# Binding a charged strand surface on a DUF3850 domain

The site on this DUF3850 domain-containing protein posed a problem of mixed chemistry. Its strands and flanking loops placed glutamates beside arginines and histidines, with nonpolar side chains scattered among them. A binder had to cover the nonpolar surface while offering partners to any polar groups that it took out of water.

Target sequence: MKVFTTSGLYEIREHRVKIFPSYFEAQVTNSKNFEIRKNDRNYQVGDLLILEEYDPTTENYTGREVHCLITYMTAFKQKPGYVVLGTRKLGTA

Starting antibody Fv: VH: QVQLVQSGAEVKKPGSSVKVSCKASGGTFTSFFIHWVRQAPGQGLEWIGRIDTEDLIANYNQKFKGRATITADKSTSTAYMELSSLRSEDTAVYYCARHDYNSAIGFQYWGQGTLVTVSS VL: QIQLTQSPSSLSASVGDRVTITCSASSSILALYWYQQKPGKAPKAWIYYTSNLASGVPSRFSGSGSGTDYTLTISSLQPEDFATYYCQQSFSLQETFGGGTKVEIK

In silico complex, binder last:
Amino acid sequence: MKVFTTSGLYEIREHRVKIFPSYFEAQVTNSKNFEIRKNDRNYQVGDLLILEEYDPTTENYTGREVHCLITYMTAFKQKPGYVVLGTRKLGTA
Amino acid sequence: QVQLVQSGAEVKKPGSSVKVSCKASGGTFTSFFIHWVRQAPGQGLEWIGRIDTEDLIANYNQKFKGRATITADKSTSTAYMELSSLRSEDTAVYYCARHDYNSAIGFQYWGQGTLVTVSS
Amino acid sequence: QIQLTQSPSSLSASVGDRVTITCSASSSILALYWYQQKPGKAPKAWIYYTSNLASGVPSRFSGSGSGTDYTLTISSLQPEDFATYYCQQSFSLQETFGGGTKVEIK
């Protein structure tokens, strides 16, 4: 995460995206430290990735979220337009 | 430049509905959230809900669920907030605010506000 | 739903004073935001993700905190800082604002 200082030129970037409950739990328990996503948000290393838990069976958000730092990014052997984001969990609440 | 322009002031009777518009210009319409926030006279800020302009999924403050409907029209770059079953305590200035997907700043851009007065 | 309690609700201070405003959350959150609002105007983003100054915010402002307790500090109050400050959180997809702290000139 880029730190904005009083003399800095960087704005902290964030992306809020849906995540289904089973994948959410995997992030919470640290079993999963990556996300595979269509890069329609122009993800960059150092951005915040906020995973908002969404239950497709109720068609509603559950109210839980996880804050992650994007630590790595690659499109190696992905479908066109998709990326793998390495994530480090900053916190759950 | 980013600009949010809201529809004009409204005077409504109790029991009726109001629909406030928020036209966004600057940048790509499908790249941000539009939030709705109100402020009753002399009071603080109260969040009503948001809409994701990409997938058009809205989320609401539980207090307003069932009365508020937030929508958007991609072709006109306009978001809407409709509040039904109006009461006198719904008298407030209603703001739209833009939160860009890739910015941690939160509600960086605000509309000018729309006064909705509910009186019998 | 997380409730934010700001303290004090208002304060009166002189130019040059150090001012501290607190915001307490009813349960732990991950980050807090601050907005400045002047009469008749829409709020302005002021401090984001707890401690980061929005563009154009003077360096005399700072934000800090974690868990349930957060602060906004003005190291040396200036005439243009007289406004109402609101804390805000976005955890749980339920955006909530504190009740506001009005900072007035003495």

All structures and binding effects were computed with a model rather than measured. Binder residues are marked HC (heavy chain) or LC (light chain), unmarked residues belong to the target, and numbering is sequential along each chain. Each candidate was made from the best design so far, called the parent.

At the start, CDR-H3 lay along target Glu11 to Glu14 and made backbone hydrogen bonds there. CDR-H2 formed salt bridges with Lys18, Arg41 and Glu52, while the light chain covered Ile12, His67, the stretch from Tyr61 to Glu65 and the target's C-terminal end.

## The Ile12 patch and the polar rim

LC Y48N/Y49F was predicted to destabilize the complex. In the parent, the framework residue LC Tyr48 lay against target Ile12 and hydrogen-bonded to its backbone, while LC Tyr49 covered Leu48 and His67 and hydrogen-bonded to the latter. The candidate could not be placed reliably. Asparagine probably lacked the reach of the first tyrosine, and phenylalanine had no hydroxyl to replace that of the second.

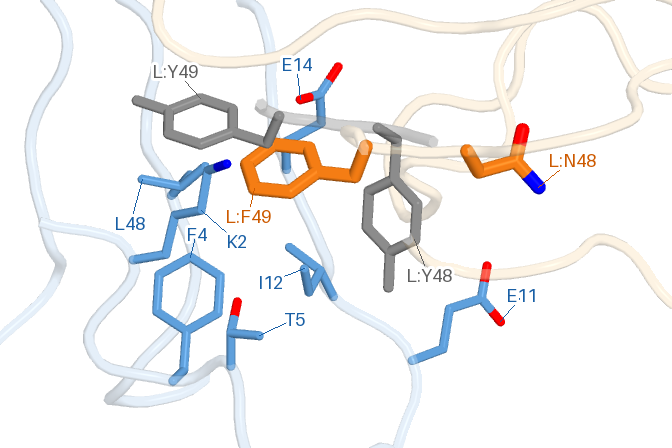
LC Y48N/Y49F near target Ile12, Glu14 and Leu48, with old side chains in gray, new ones in orange and target residues in blue. In every panel, a dashed line is a polar contact in that particular model; the discussion ignores those that don't recur across predictions.

With HC R50H/S103G and LC N52Q, predicted binding was reduced. HC Arg50 had formed a salt bridge with target Glu52, although it also sat near the like charge of Arg16. HC Ser103 had hydrogen-bonded to Glu11, and LC Asn52 had rested on Ile12. The new geometry was uncertain, but giving up partners for the glutamates may have cost more than easing the repulsion returned.

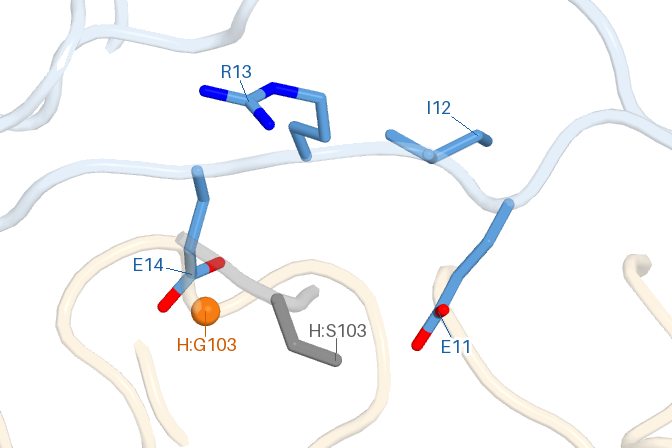
HC S103G laid onto the parent's pose, beside target Glu11 to Glu14.

The candidate carrying LC Y48M/S92E ranked worse. Methionine could not reproduce the tyrosine's hydroxyl bond to the Ile12 backbone. LC Ser92 had fitted against target Gly63, bonding to that residue's backbone and, through its own backbone, to Glu65. A glutamate there may have been repelled by Glu65, though no dependable structure was available to show it.

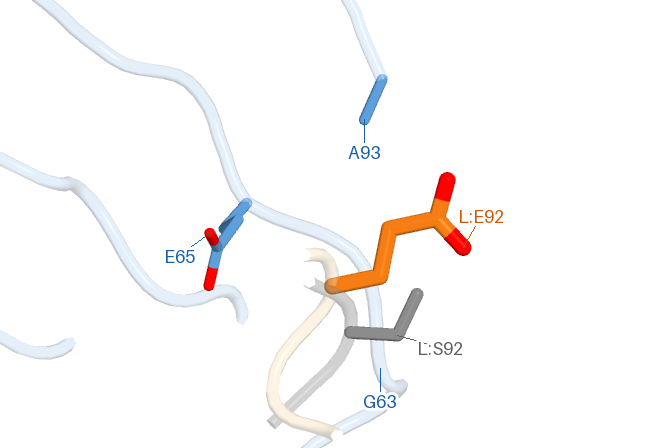
LC S92E with target Gly63, Glu65 and Ala93.

HC Q108T with LC F91Y had a negative predicted effect. HC Gln108 had only grazed Glu11, whereas LC Phe91 had leaned on target Glu65 and Ala93. The added hydroxyl may have been hard to accommodate, but the binding mode was unresolved and the old contacts offered no clear explanation.

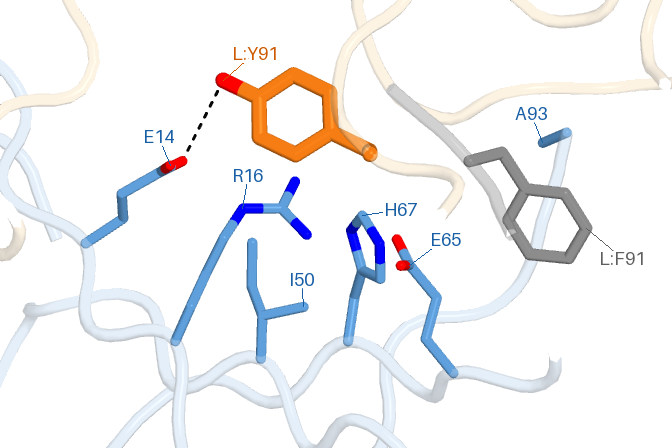
LC F91Y among target Arg16, Glu65, His67 and Ala93.

## The CDR-H3 backbone pairing

Predicted affinity fell with HC N102S and LC S92H. HC Asn102 had paired backbone to backbone with Glu14, a bond that serine could in principle have kept. At LC position 92, histidine put a ring where a small side chain had nestled against Gly63. Crowding or a change in loop shape was plausible, but the model gave no trustworthy arrangement to distinguish them.

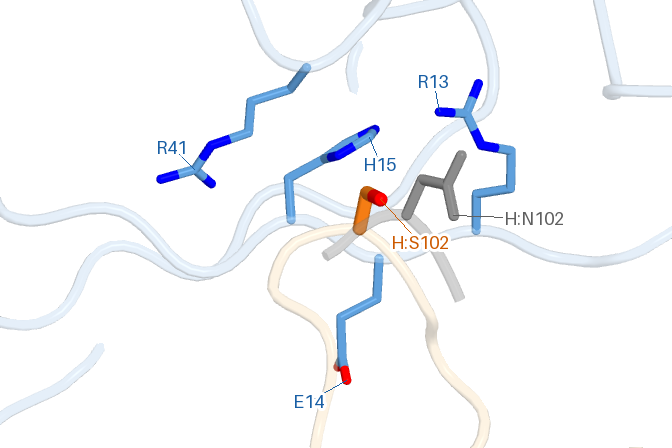
HC N102S beside target Arg13, Glu14, His15 and Arg41.

Combining HC A104N with LC L30N reduced predicted binding. HC Ala104 had sat against Ile12 and Glu14 while sharing a backbone hydrogen bond with Ile12. LC Leu30 had spanned target His67, Gly91, Thr92 and Ala93. Although the new contacts were undetermined, both edits put an amide at a nonpolar packing position, where it may have shed water without finding a partner.

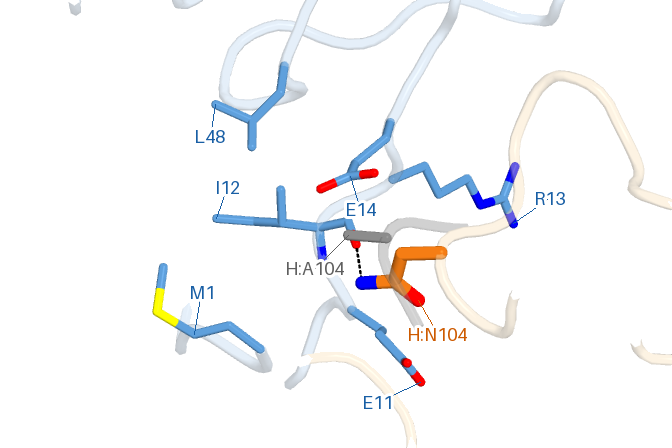
HC A104N with target Glu11 to Glu14, Met1 and Leu48.

## Around Arg16 and the Gly63 loop

HC F33Y with LC L93G was predicted to stabilize the complex, and this candidate became the parent. HC Phe33 had packed against Arg16, whereas the tyrosine only brushed Arg16 and Arg41. LC Leu93 had covered target Glu52 and Tyr61, and glycine kept just a faint contact with Glu52. Elsewhere, LC Phe91 gained packing with Gly63 and LC Ser90 lost its hydrogen bond to Arg16. These mostly lighter contacts did not explain the gain, though glycine may have let CDR-L3 settle differently.

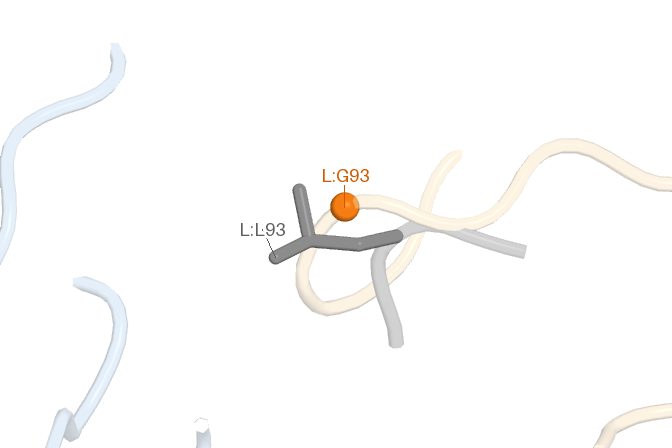
LC L93G, with the old binder laid onto the new pose and no target residue close enough to be drawn.

HC H99N with LC S92F ranked worse. In the new parent, HC His99 made only slight contact with Glu14, and LC Ser92 sat loosely beside Glu52, Tyr61 and Gly63 to Glu65. The candidate had no well-defined placement. A phenyl ring may have suited that polar stretch poorly, but its effect could not be separated from the loss of the histidine.

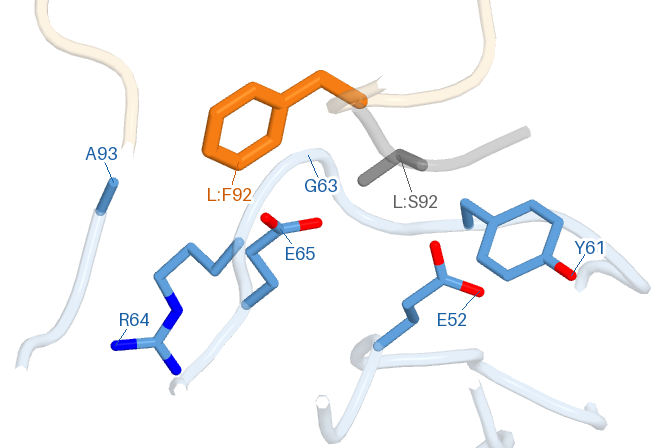
LC S92F laid onto the parent's pose, near target Glu52, Tyr61 and Gly63 to Glu65.

For LC L30I/Y48W/S90I, predicted affinity fell sharply. The edits moved the branch point of the side chain covering His67 and the target's C-terminal end, replaced the phenol at Ile12 with a larger indole, and put a hydrocarbon where serine had skirted Arg16 and Glu65. With no reliable pose, poor shape fit remained an inference. Keeping a residue aliphatic or aromatic was no guarantee of keeping its geometry.

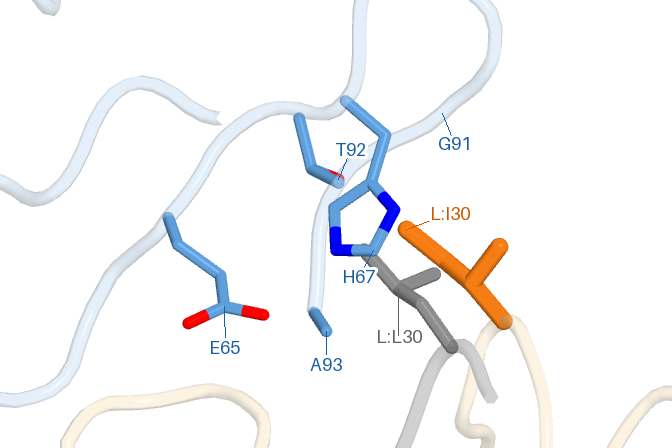
LC L30I with target Glu65, His67 and Gly91 to Ala93.

HC S103T with LC N52F/S92N left predicted binding essentially unchanged, so the parent was kept. HC Thr103 preserved the hydrogen bond to Glu11, and LC Phe52 reached Phe4 as well as Ile12. LC Asn92 packed more closely than serine had, bonding to the backbone of Thr62, Gly63 and Arg64 and through its own backbone to Glu65. HC Asn102 also picked up His15. The richer contacts brought no net benefit, perhaps because the new hydrogen bonds largely replaced bonds to water.

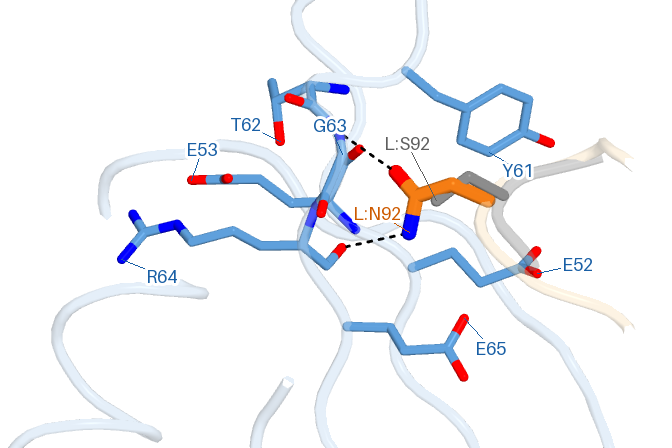
LC S92N beside target Glu52, Glu53 and Tyr61 to Glu65.

The predicted effect of HC N102S with LC S92R was strongly negative. HC Asn102 packed against Arg13 in this parent, and serine offered less surface for that. Arginine at LC position 92 brought length and positive charge near Arg64, although acidic partners were also close by. The complex was not confidently modelled, and because HC N102S had again come with an edit of LC Ser92, its own cost remained unknown.

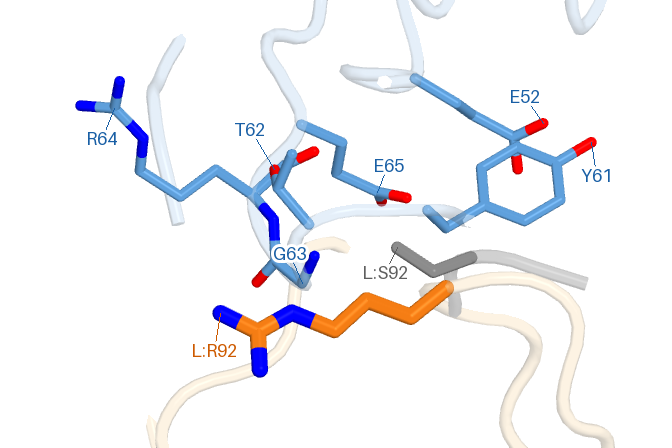
LC S92R laid onto the parent's pose, near target Glu52 and Tyr61 to Glu65.

## Arg41 and the light-chain packing surface

HC Y101G with LC L30V/Y33D was predicted to destabilize the complex. Glycine removed the ring that had lain on Arg41, leaving only glancing contacts. LC Val30 still met His67 but no longer covered target Gly91 to Ala93. LC Tyr33 had hydrogen-bonded to Glu14, while aspartate found no stable partner, and HC Asn102 lost its packing with Arg13. New contacts from LC Tyr48 to the Tyr10 backbone and from LC Tyr49 to Ile12 apparently did not make up for the shorter side chains.

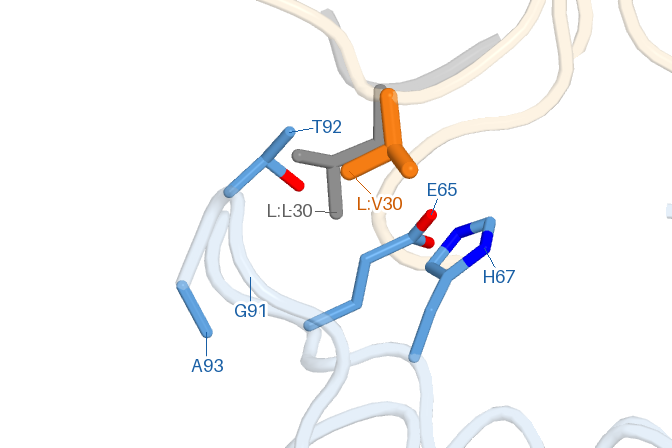
LC L30V with target Glu65, His67 and Gly91 to Ala93.

With HC Y101H and LC I29V/N52F, predicted affinity rose sharply, and all three edits were carried forward. HC His101 lay on Arg41, as tyrosine had. LC Val29 just reached target Ala93, where isoleucine had made no lasting contact. LC Phe52 extended the asparagine's contact with Ile12 to Met1 and Lys2, while HC Asn102 stopped packing against Arg13. Covering the target's N-terminal segment with a ring may have helped, but LC N52F had also appeared in a neutral candidate and could not take the credit alone.

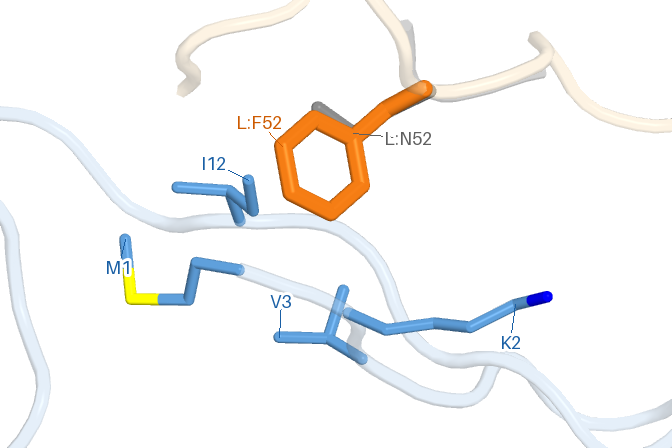
LC N52F with target Met1, Lys2, Val3 and Ile12.

HC D100E/H101Y ranked far worse than this new parent. Neither acid at HC position 100 held a contact with the target, and the restored tyrosine still lay on Arg41. HC Tyr33 gained a hydrogen bond to the Arg16 backbone, and HC Arg50 gained a salt bridge with Glu52 and a hydrogen bond to Tyr61, while LC Ser92 lost its packing with Tyr61. The contacts did not account for so large a drop. The result was consistent with a preference for HC His101, although the longer acid could also have disturbed the loop.

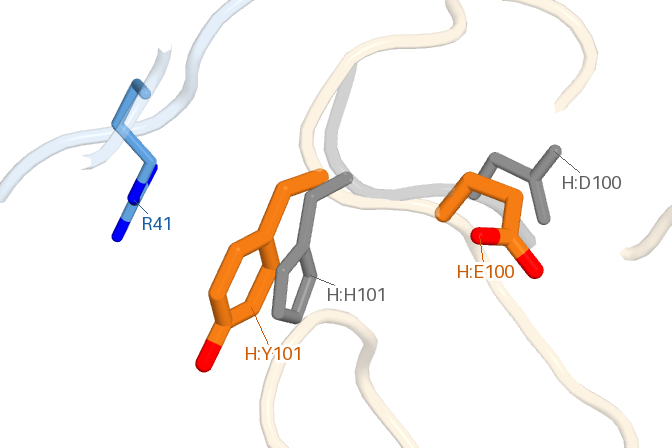
HC D100E/H101Y beside target Arg41.

LC Y48D/Y49A greatly reduced predicted binding. The edits removed the rings that had covered target Ile12, Leu48 and His67, along with their hydrogen-bonding hydroxyls. No credible pose emerged, but lost packing and a carboxylate next to nonpolar Ile12 were likely causes.

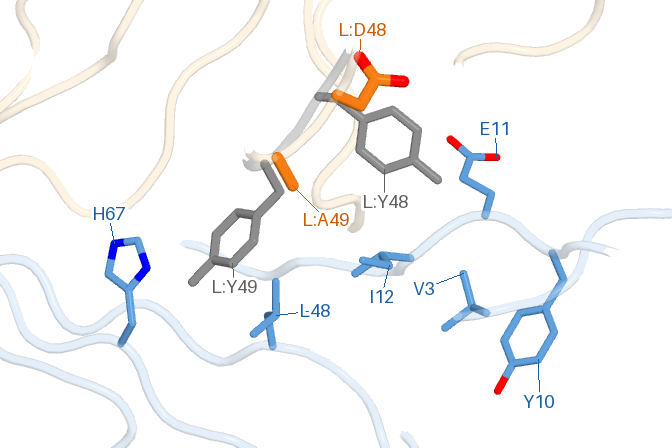
LC Y48D/Y49A laid onto the parent's pose, near target Val3, Ile12, Leu48 and His67.

## The Glu14 and Glu65 strands

HC H99F with LC S92N was predicted to destabilize the complex strongly. Phenylalanine, like histidine, made only marginal contact with Glu14. LC Asn92 went beyond the serine's packing with Tyr61, bonding to the backbone of Glu53 and Thr62 to Arg64, and HC Tyr33 and HC Arg50 gained polar contacts. However, the backbone bonds from HC Asn102 to Glu14 and from HC Ala104 to Ile12 both disappeared. That pairing may have mattered more than everything gained, and the earlier neutral candidate with LC S92N pointed tentatively to HC H99F as the cause.

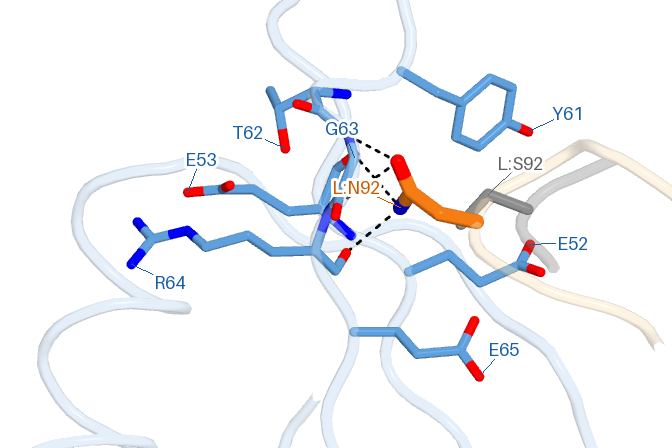
LC S92N with target Glu52, Glu53 and Tyr61 to Glu65.

HC I57L with LC F91Q improved predicted binding, and both edits were kept. HC Leu57 lightly met Lys18, whereas isoleucine had had no consistent target contact. LC Phe91 had packed along Gly63 to Glu65, and glutamine retained Glu65 while adding a hydrogen bond to the backbone of target Ala93. HC His99 regained its bond to Glu14, LC Phe52 reached Val3, and the LC Ser90 backbone bonded to Arg16. A flexible amide may have suited this polar edge better than either aromatic ring, though the edit was never tested alone.

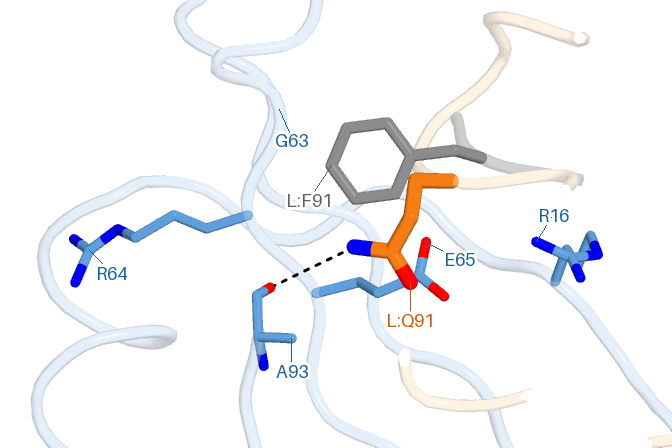
LC F91Q among target Arg16, Gly63 to Glu65 and Ala93.

## The interface as a whole

That last candidate was the best overall and ranked far better than the starting design. It carried HC F33Y/I57L/Y101H and LC I29V/N52F/F91Q/L93G, and its interface was predicted with confidence.

Final sequence: VH: QVQLVQSGAEVKKPGSSVKVSCKASGGTFTSFYIHWVRQAPGQGLEWIGRIDTEDLLANYNQKFKGRATITADKSTSTAYMELSSLRSEDTAVYYCARHDHNSAIGFQYWGQGTLVTVSS VL: QIQLTQSPSSLSASVGDRVTITCSASSSVLALYWYQQKPGKAPKAWIYYTSFLASGVPSRFSGSGSGTDYTLTISSLQPEDFATYYCQQSQSGQETFGGGTKVEIK

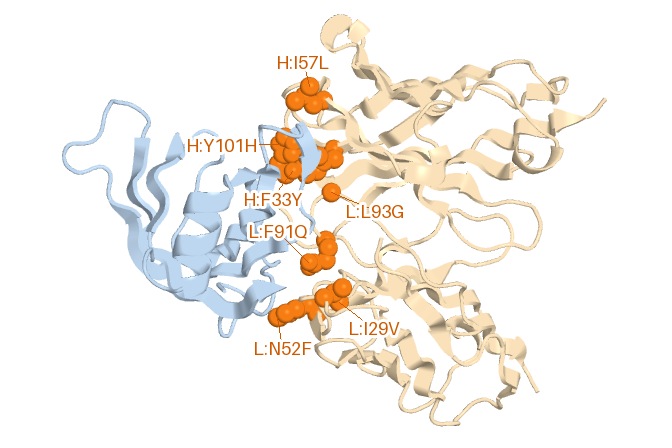
The whole final complex, with the target in pale blue, the binder in pale orange and side chains that differ from the start as orange spheres.

Because every candidate combined edits, preferences at single positions remained inferences. The predictions favored a CDR-H3 that paired with the backbone of target Ile12 and Glu14, through small, nonpolar HC Ala104 and through HC Asn102. Around that pairing, HC His99 gave Glu14 a polar partner and HC Ile105 packed against Glu11. Target Arg41 was met by the compact ring of HC His101 and the carboxylate of HC Glu54.

On the light chain, the predictions favored tyrosines at LC positions 48 and 49, which combined packing with hydrogen bonds at Ile12 and His67. They also favored the reach of LC Leu30 toward the target's C-terminal end. The best design placed aromatic LC Phe52 over Met1, Val3 and Ile12, and presented polar LC Gln91 and small LC Ser92 to Glu65 and the nearby backbone.

The predictions argued against replacing those tyrosines or LC Leu30, removing the ring at HC position 101, or putting bulky or charged side chains at LC position 92. They also disfavored extra hydrogen bonds at the rim when these came with loss of the CDR-H3 backbone pairing.